# Reading an antibody interface with a Spo0E-like protein

The target is a Spo0E-like sporulation regulatory protein from Sporomusa.

Target sequence: MCGMNWYREEMERAEEDLNRLNELLVMLEERYKLSPDADPSILAGLSSDIIAVYKEIRWRKDMLLTPKSPQDK

The site is helical, mixing hydrophobic patches with charged side chains. The binder is an antibody Fv, numbered sequentially along each chain.

Starting design: VH: QVQLQESGPGLVKPSETLSLTCSISGVIGLIPEVSWIRQSPGKGLEWIGYIDLLGDTSYNPSLKSRLTISVDTSKNQFSLKITSVTAADTAVYYCASHGFTVLDALGYWGQGTPVTVSS VL: EIVLTQSPATLSVSPGGRASLSCRASQSVLSSLSWYQQKPGQAPRLVIYGASKRATDISPRFSGSRSGTDFNLTISRMQSGDFAVYFCQQSLVYPYTFGQGTKLEIK

Modelled complex:
């Protein structure tokens, strides 16, 4: 029972983080798409933010590929 | 807006290399992440792997030793290669991308290209 | 690898009726579960993502739900364009995996 609660809480936290990051990514991409004539420095900043959020999402998903214990689900 | 189209030979001999290209058009700004998926009567839909906007890849472990996915950003083209093919590699091959919804969902798909592995 | 098991394999529904399709994951995928519609000779089309969110231009007649590792796609007031094969897909961890499909056909 305790191991199941710990695993569930960790996975729920991971879900919350991924949902938040995906929403942020979509918002940044939409802002980039809606600003084709914006200042080049603003577009460069948006591009940098998009890449950073994308990398964070990939990092977190990759961490889910590593089993922690044979009894974890 | 975003459109993907697969191309390549429809017939490949056993033990040779399957080579496909995915062309993307209608992209504004950043090149999206591209996944390759195949569909066969024996295995249904099978995710093959992806390549991201930075050139990093992740491969399905079942194919990893035979698989190469790459990108030519100057041509907006993605490539899939599977070496040492057998009849089990006969399938319709798709490229797909997430679009503007969420990274995990494949909102844009090419039309698919059938590949037969046969003598 | 996470196995997704869909049931039933074939579901017959009268036009105007209601369909309920099931997808069960072999382990938790949280809400990282999508549903795709595929008609003969066409690529899959995204219908539901995040277990319950409708993709762009998808009718409110489509709804998705999750209970633990059990996921359902419900289609109300079935129209001729809704008869197709439906696949679920988990996208929490690589390799992404698909269910084997449920064929939804006219009764």
């Amino acid at each position: 029972m305790c191991g199941m609660n710990w695993y569930r809480e960790e996975m729920e936290r991971a879900e919350e983080d991924l949902n938040r990051l995906n929403e942020l990514l979509v918002m940044l991409e939409e802002r980039y798409k809606l600003s084709p004539d914006a200042d080049p420095s603003i577009l460069a900043g948006l591009s940098s933010d998009i890449i950073a959020v994308y990398k964070e999402i990939r990092w977190r998903k990759d961490m889910l590929l590593t089993p922690k214990s044979p009894q974890d689900k | 807006q975003v459109q993907l189209q697969e191309s390549g030979p429809g017939l490949v001999k056993p033990s040779e290399t399957l080579s496909l290209t995915c062309s993307i058009s209608g992209v504004i700004g950043l090149i999206p992440e591209v996944s390759w998926i195949r569909q066969s009567p024996g295995k249904g839909l099978e995710w093959i792997g992806y390549i991201d906007l930075l050139g990093d890849t992740s491969y399905n472990p079942s194919l990893k030793s035979r698989l190469t996915i790459s990108v030519d950003t100057s041509k907006n083209q993605f490539s899939l290669k599977i070496t040492s093919v057998t009849a089990a590699d006969t399938a319709v091959y798709y490229c797909a991308s997430h679009g503007f919804t969420v990274l995990d969902a494949l909102g844009y798909w090419g039309q698919g290209t059938p590949v037969t592995v046969s003598s | 690898e996470i196995v997704l098991t869909q049931s039933p394999a074939t579901l017959s529904v009268s036009p105007g009726g209601r369909a309920s399709l099931s997808c069960r994951a072999s382990q938790s995928v949280l809400s990282s579960l999508s549903w795709y519609q595929q008609k003969p000779g066409q690529a899959p089309r995204l219908v539901i993502y995040g277990a319950s969110k409708r993709a762009t231009d998808i009718s409110p007649r489509f709804s998705g739900s999750r209970s633990g590792t059990d996921f359902n796609l419900t289609i109300s007031r079935m129209q001729s364009g809704d008869f197709a094969v439906y696949f679920c897909q988990q996208s929490l961890v690589y390799p992404y995996t698909f269910g084997q499909g449920t064929k939804l056909e006219i009764k």

At the start, the light chain meets target Met11, Glu15, Leu64 and Leu65, the heavy chain covers the area around target Tyr54, and both reach target Arg58 and Lys61. None of these binders has been made or tested; every structure and outcome is computed. Each candidate is compared with the parent, the best design so far.

## Heavy Asp52Glu, light Leu30Gly and light Leu92Tyr

Q: True or false: these changes boost affinity?

A: False; predicted affinity falls, and the parent stays. In the parent, heavy Asp52 hydrogen-bonds to target Tyr54, light Leu30 lies against target Met11 and Glu15, and light Leu92 meets target Leu64. The candidate cannot be placed reliably, and no single change can be blamed.

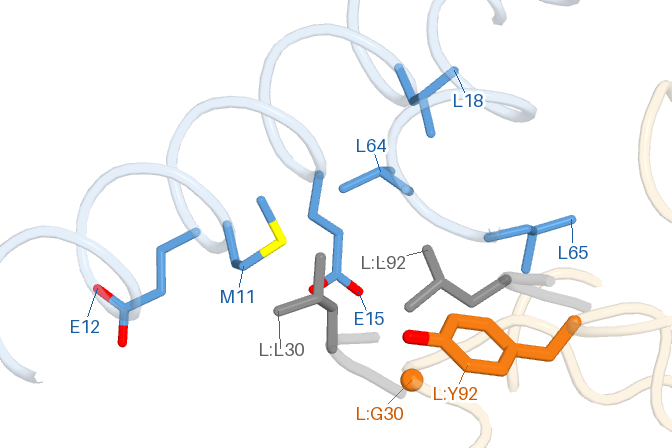
Light Leu92Tyr and Leu30Gly near target Met11, Glu15 and Leu64, with old side chains gray, new ones orange and target residues blue. The close-ups each come from a single predicted structure, whose polar contacts are dashed; the discussion ignores those that don't recur across predictions.

## Light Leu30His

Q: How does light Leu30His affect affinity?

A: No discernible effect is predicted, so leucine stays. Histidine gives up target Met11 but hydrogen-bonds to Glu15 and reaches Leu64. Salt bridges form and break elsewhere, so gains and losses may cancel.

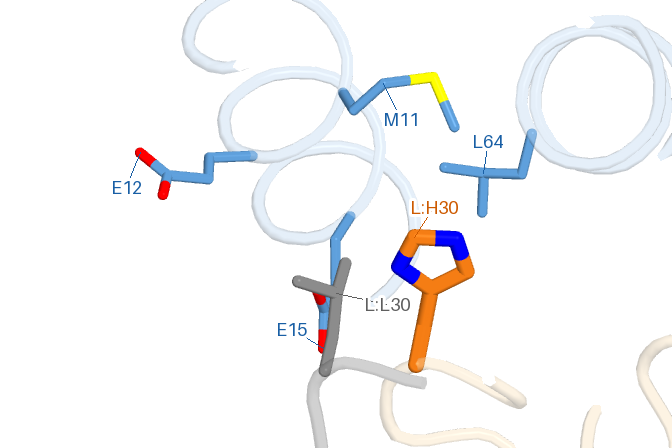
Light Leu30His beside target Met11, Glu15 and Leu64.

## Heavy Glu33Trp

Q: Does heavy Glu33Trp strengthen or weaken the complex?

A: Neither, in the model, and it is set aside. The glutamate's salt bridge to target Arg58 disappears, and tryptophan finds no lasting partner. Heavy Asp52 and Asp56 pair with that arginine instead, perhaps compensating.

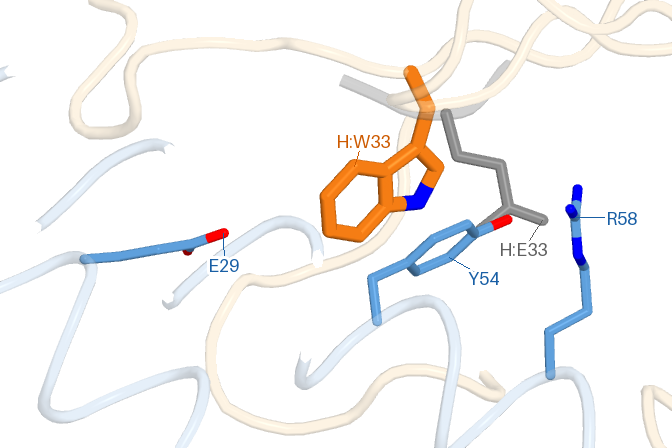
Heavy Glu33Trp with target Glu29, Tyr54 and Arg58.

## Light Gln27Ala and Tyr96Gln

Q: Would we regret ordering this pair, binding-wise?

A: Not really; predicted binding is unchanged, and the parent stays. Light position 27 has no stable contact either way, and light Tyr96 only grazes target Arg58 and Lys61, so there seems little to lose.

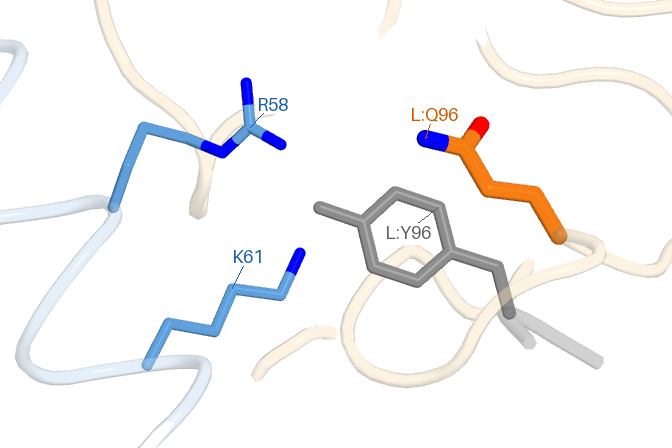
Light Tyr96Gln near target Arg58 and Lys61.

## Light Tyr96Lys

Q: Does the light Tyr96Lys candidate hold on more tightly?

A: Seemingly not; its predicted grip is similar, and tyrosine stays. The change introduces a positive charge near target Arg58 and Lys61, but the modelled placement is too uncertain to explain why that is tolerated.

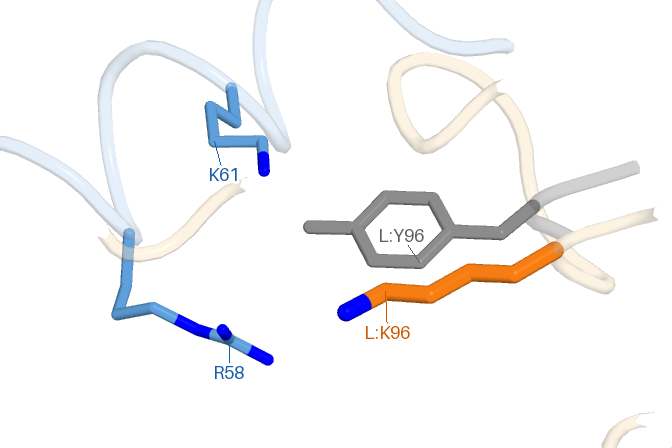
Light Tyr96Lys near target Arg58 and Lys61.

## Heavy Glu33Arg and Asp104Lys

Q: Do these changes strengthen the binder's hold?

A: No, predicted binding weakens, and the pair is dropped. The parent's heavy Glu33 and Asp104 form salt bridges with target Arg58 and Lys61, respectively. Reversing both charges plausibly creates repulsion, though no dependable structure shows it.

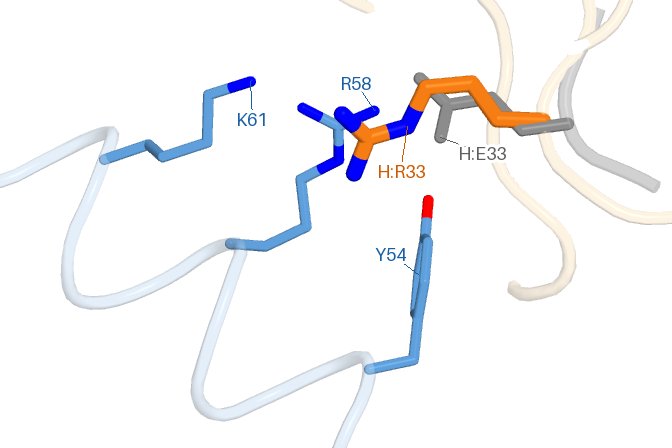
Heavy Glu33Arg with target Tyr54, Arg58 and Lys61.

## Heavy Leu54Tyr and light Tyr96Gln

Q: True or false: this pair raises affinity?

A: False; computed affinity drops, and the parent stays. Heavy Leu54 rests against target Lys55, where a ring may fit poorly. Light Tyr96Gln is tolerated in an earlier pairing, which casts suspicion on the heavy change, but that change is not isolated and the candidate's placement is uncertain.

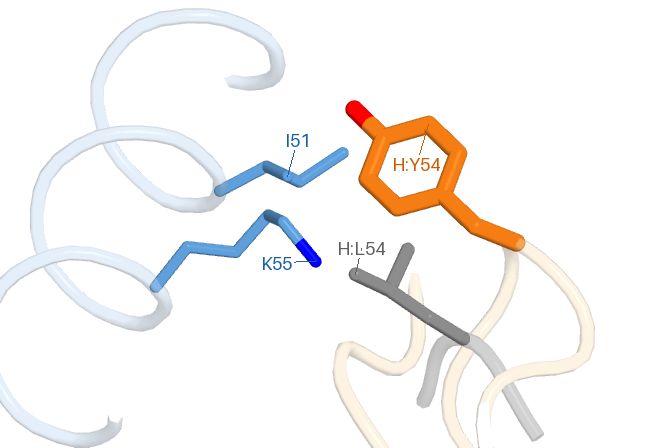
Heavy Leu54Tyr beside target Ile51 and Lys55.

## Light Ser32Tyr

Q: What does light Ser32Tyr do to affinity?

A: Predicted affinity increases, and this candidate becomes the parent. Serine makes no lasting contact, whereas tyrosine lies against target Leu18 and Lys61 and hydrogen-bonds to Asn22. The ring probably fills unused space along the leucine and the lysine's hydrocarbon stem, while offering a polar tip.

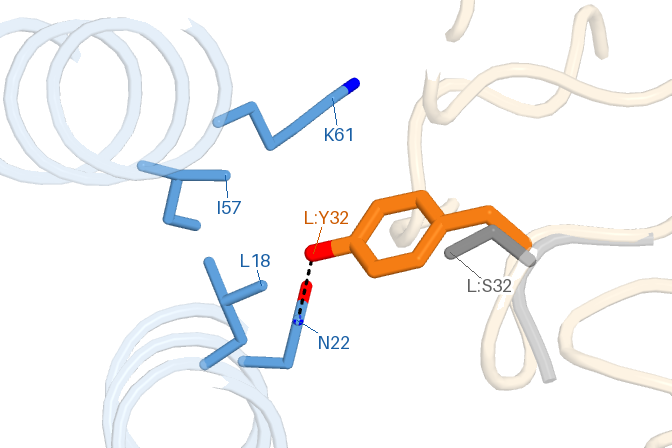
Light Ser32Tyr among target Leu18, Asn22, Ile57 and Lys61.

## Heavy Leu54Tyr, heavy His98Tyr and light Tyr32Phe

Q: Do these changes strengthen or weaken the complex?

A: They are predicted to weaken it and are discarded. Phenylalanine lacks the hydroxyl that light Tyr32 can offer target Asn22, and heavy Leu54Tyr again alters the partner of target Lys55. Heavy His98 has no stable contact to lose. With three changes and no trustworthy structure, the cause remains open.

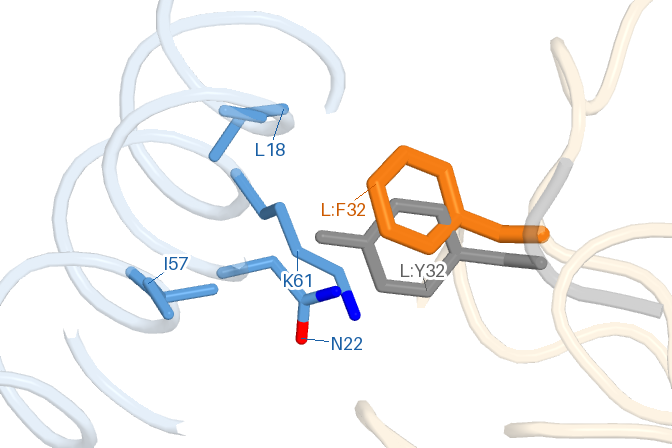
Light Tyr32Phe among target Leu18, Asn22 and Lys61.

## Heavy Glu33Arg

Q: Would we regret ordering heavy Glu33Arg alone?

A: Not really; modelled binding is unchanged, and the parent stays. In this parent the glutamate no longer pairs with target Arg58, so it has no salt bridge to lose. Arginine leans on target Tyr54 without evident benefit.

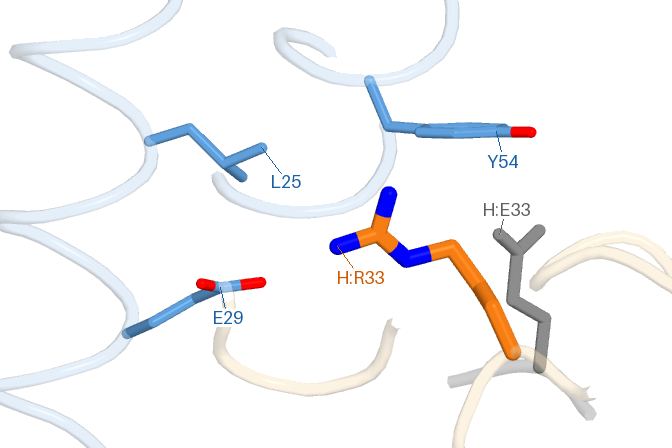
Heavy Glu33Arg with target Leu25, Glu29 and Tyr54.

## Heavy Gly29Asp

Q: Does heavy Gly29Asp give a tighter grip?

A: Seemingly not; the computed grip is similar, and glycine stays. Glycine brushes target Tyr32, and aspartate only skims that residue and Ser47, suggesting a peripheral position.

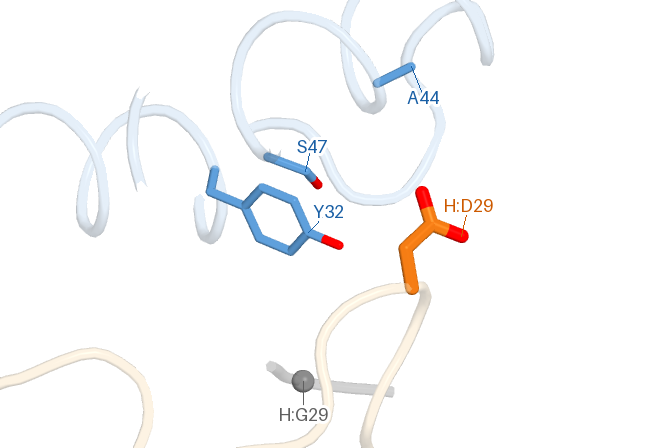
Heavy Gly29Asp near target Tyr32, Ala44 and Ser47.

## Heavy Gly29Arg and Tyr50Thr

Q: Does this pair strengthen the hold on the target?

A: No, predicted binding stays roughly level, and neither change is kept. The new arginine reaches target Leu43, while threonine loses the hydrogen bond from heavy Tyr50 to target Arg58. These effects may offset each other, or both may be small.

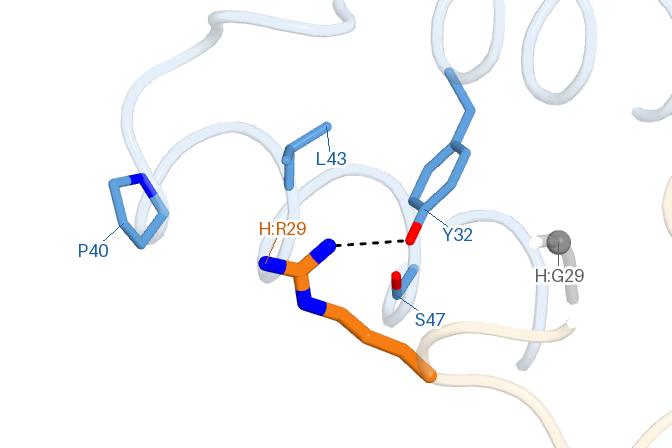
Heavy Gly29Arg near target Tyr32, Leu43 and Ser47.

## Heavy Glu33Arg, light Leu30Phe and light Tyr94Phe

Q: True or false: this trio boosts affinity?

A: True; predicted affinity rises, and all three carry forward. Light Phe30 keeps leucine's contacts with target Met11 and Glu15 and adds Ala14, Leu18 and Leu64, a hydrophobic patch suited to a ring. Heavy Arg33 meets target Tyr54, while light position 94 goes from glancing contacts to none that persist. The arginine alone is neutral, so the light changes probably contribute, though neither is isolated.

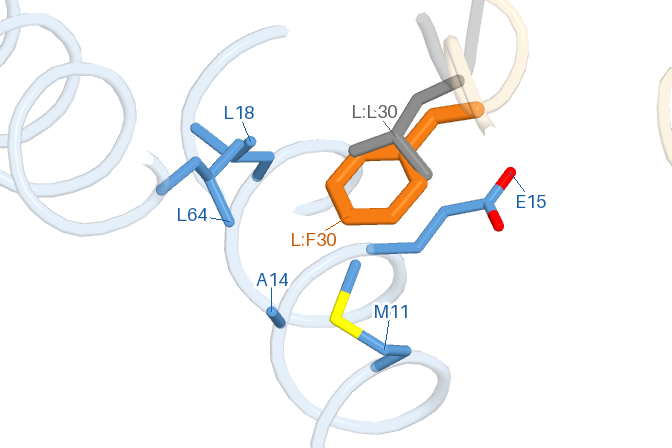
Light Leu30Phe among target Met11, Ala14, Glu15, Leu18 and Leu64.

## Heavy Leu53Phe and Asp56Glu

Q: What effect does this pair have on affinity?

A: Computed affinity increases, giving a new parent. Heavy Leu53's contact with target Tyr54 and heavy Asp56's salt bridge to target Arg58 both vanish, and neither replacement engages steadily. The binder shifts, bringing heavy Ile31 onto target Ile51 and Tyr54, and heavy Phe100 onto target Leu25. Meanwhile heavy Asp52 loses target Arg58, and heavy Val102 leaves target Asn22 and Val26. The benefit may come from this reseating, since the changed residues' own contacts do not explain it.

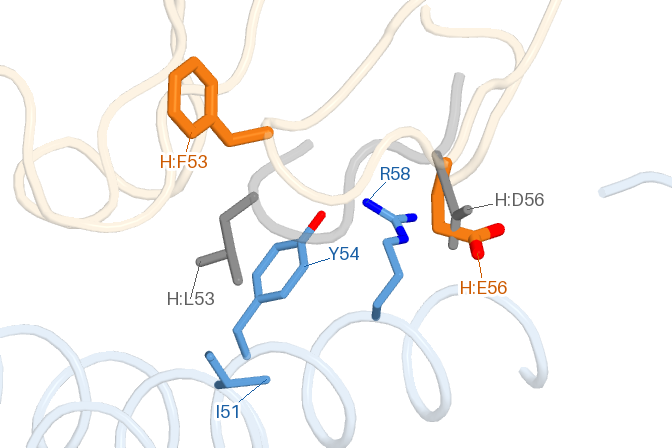
Heavy Leu53Phe and Asp56Glu with target Ile51, Tyr54 and Arg58.

## Heavy Leu30Pro and Gly99Glu

Q: Do these changes strengthen or weaken the complex?

A: They strengthen it in the model, and both are kept. Proline retains leucine's contacts with target Tyr32, Ser47 and Ile50 but loses a backbone hydrogen bond to target Glu29. Heavy position 99 has no lasting contact before or after. The contacts do not explain the gain; stiffer loops are one possibility.

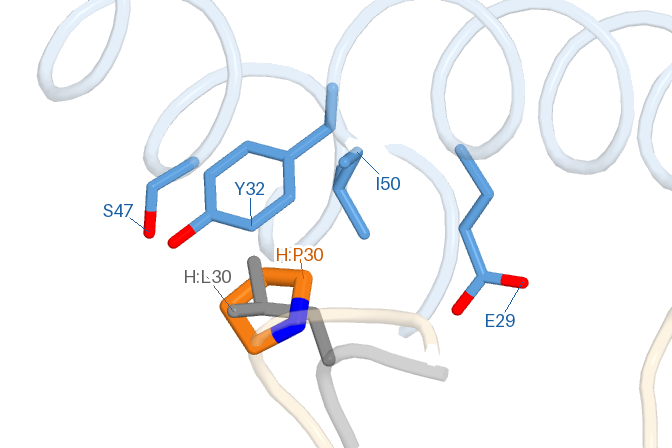
Heavy Leu30Pro beside target Glu29, Tyr32, Ser47 and Ile50.

## Light Leu92Arg

Q: Is light Leu92Arg an order we would regret?

A: Probably; predicted binding gets far worse, and leucine stays. It nestles against target Lys61 and Leu64, so arginine likely spoils hydrophobic packing and brings like charges together. No reliable structure is available to confirm this.

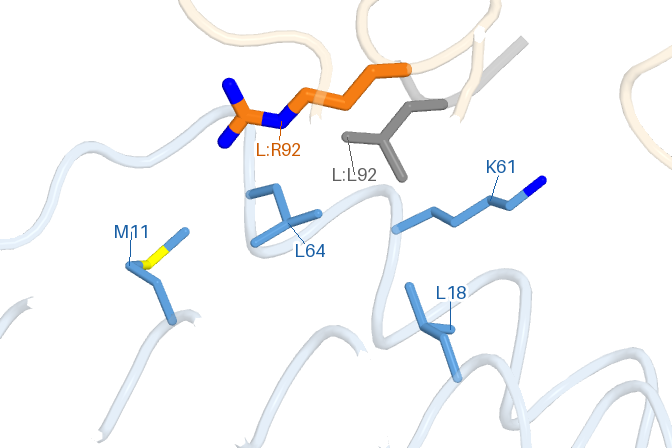
Light Leu92Arg with target Met11, Leu18, Lys61 and Leu64.

## Light Phe30Ile

Q: Does the light Phe30Ile candidate hold on more tightly?

A: Seemingly not; its predicted grip is similar, and phenylalanine stays. Isoleucine keeps target Met11 and Glu15 but gives up Ala14, Leu18 and Leu64, and light Leu92 loses target Lys61. The ring's wider reach therefore appears dispensable in this parent.

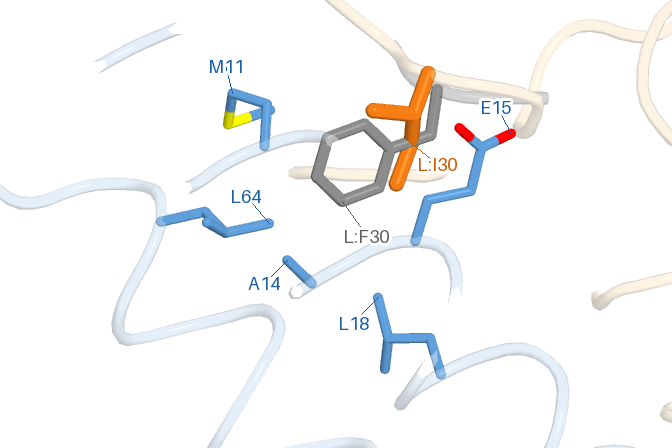
Light Phe30Ile among target Met11, Ala14, Glu15, Leu18 and Leu64.

## The resulting design

The best design is the parent established by heavy Leu30Pro and Gly99Glu. It also carries heavy Glu33Arg, Leu53Phe and Asp56Glu, and light Leu30Phe, Ser32Tyr and Tyr94Phe. Its predicted binding is far better than the start's, and its interface is modelled with confidence.

Final design: VH: QVQLQESGPGLVKPSETLSLTCSISGVIGPIPRVSWIRQSPGKGLEWIGYIDFLGETSYNPSLKSRLTISVDTSKNQFSLKITSVTAADTAVYYCASHEFTVLDALGYWGQGTPVTVSS VL: EIVLTQSPATLSVSPGGRASLSCRASQSVFSYLSWYQQKPGQAPRLVIYGASKRATDISPRFSGSRSGTDFNLTISRMQSGDFAVYFCQQSLVFPYTFGQGTKLEIK

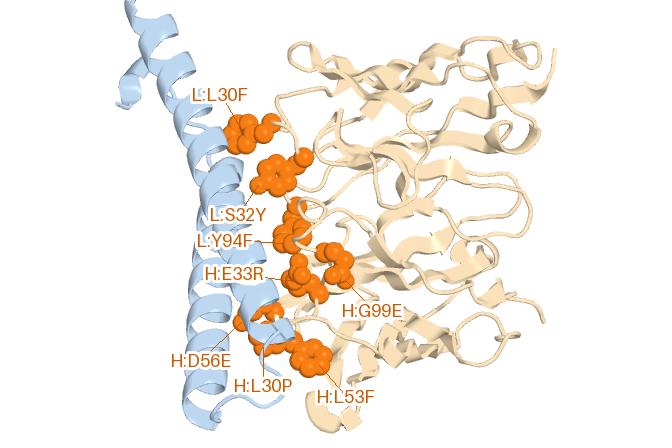
The whole final complex, with the target pale blue, the binder pale orange and side chains that differ from the start as orange spheres.

## What this target wants

On the light chain, the predictions favor tyrosine at 32 against target Leu18 and Lys61, the only gain traced to a single change. Its hydrogen bond to target Asn22 is absent from the final model, so packing may matter more. They also favor leucine at light 92, beside target Lys61 and Leu64. Light 30 accepts several bulky side chains, all touching target Glu15, which light Ser31 and Arg66 hold through hydrogen bonds and a salt bridge.

On the heavy chain, the favored design sets Pro30 against target Tyr32, Ser47 and Ile50. It surrounds target Tyr54 with packing from heavy Ile31, Arg33, Leu54 and Phe100 and hydrogen bonds from heavy Tyr50 and Asp52, and keeps an acid at heavy 104 for target Lys61. Individual salt bridges to target Arg58 appear replaceable.

The predictions argue most strongly against arginine at light 92. Lysine at heavy 104, tyrosine at heavy 54, glycine at light 30 and phenylalanine at light 32 also deserve caution, though each appears only alongside other changes.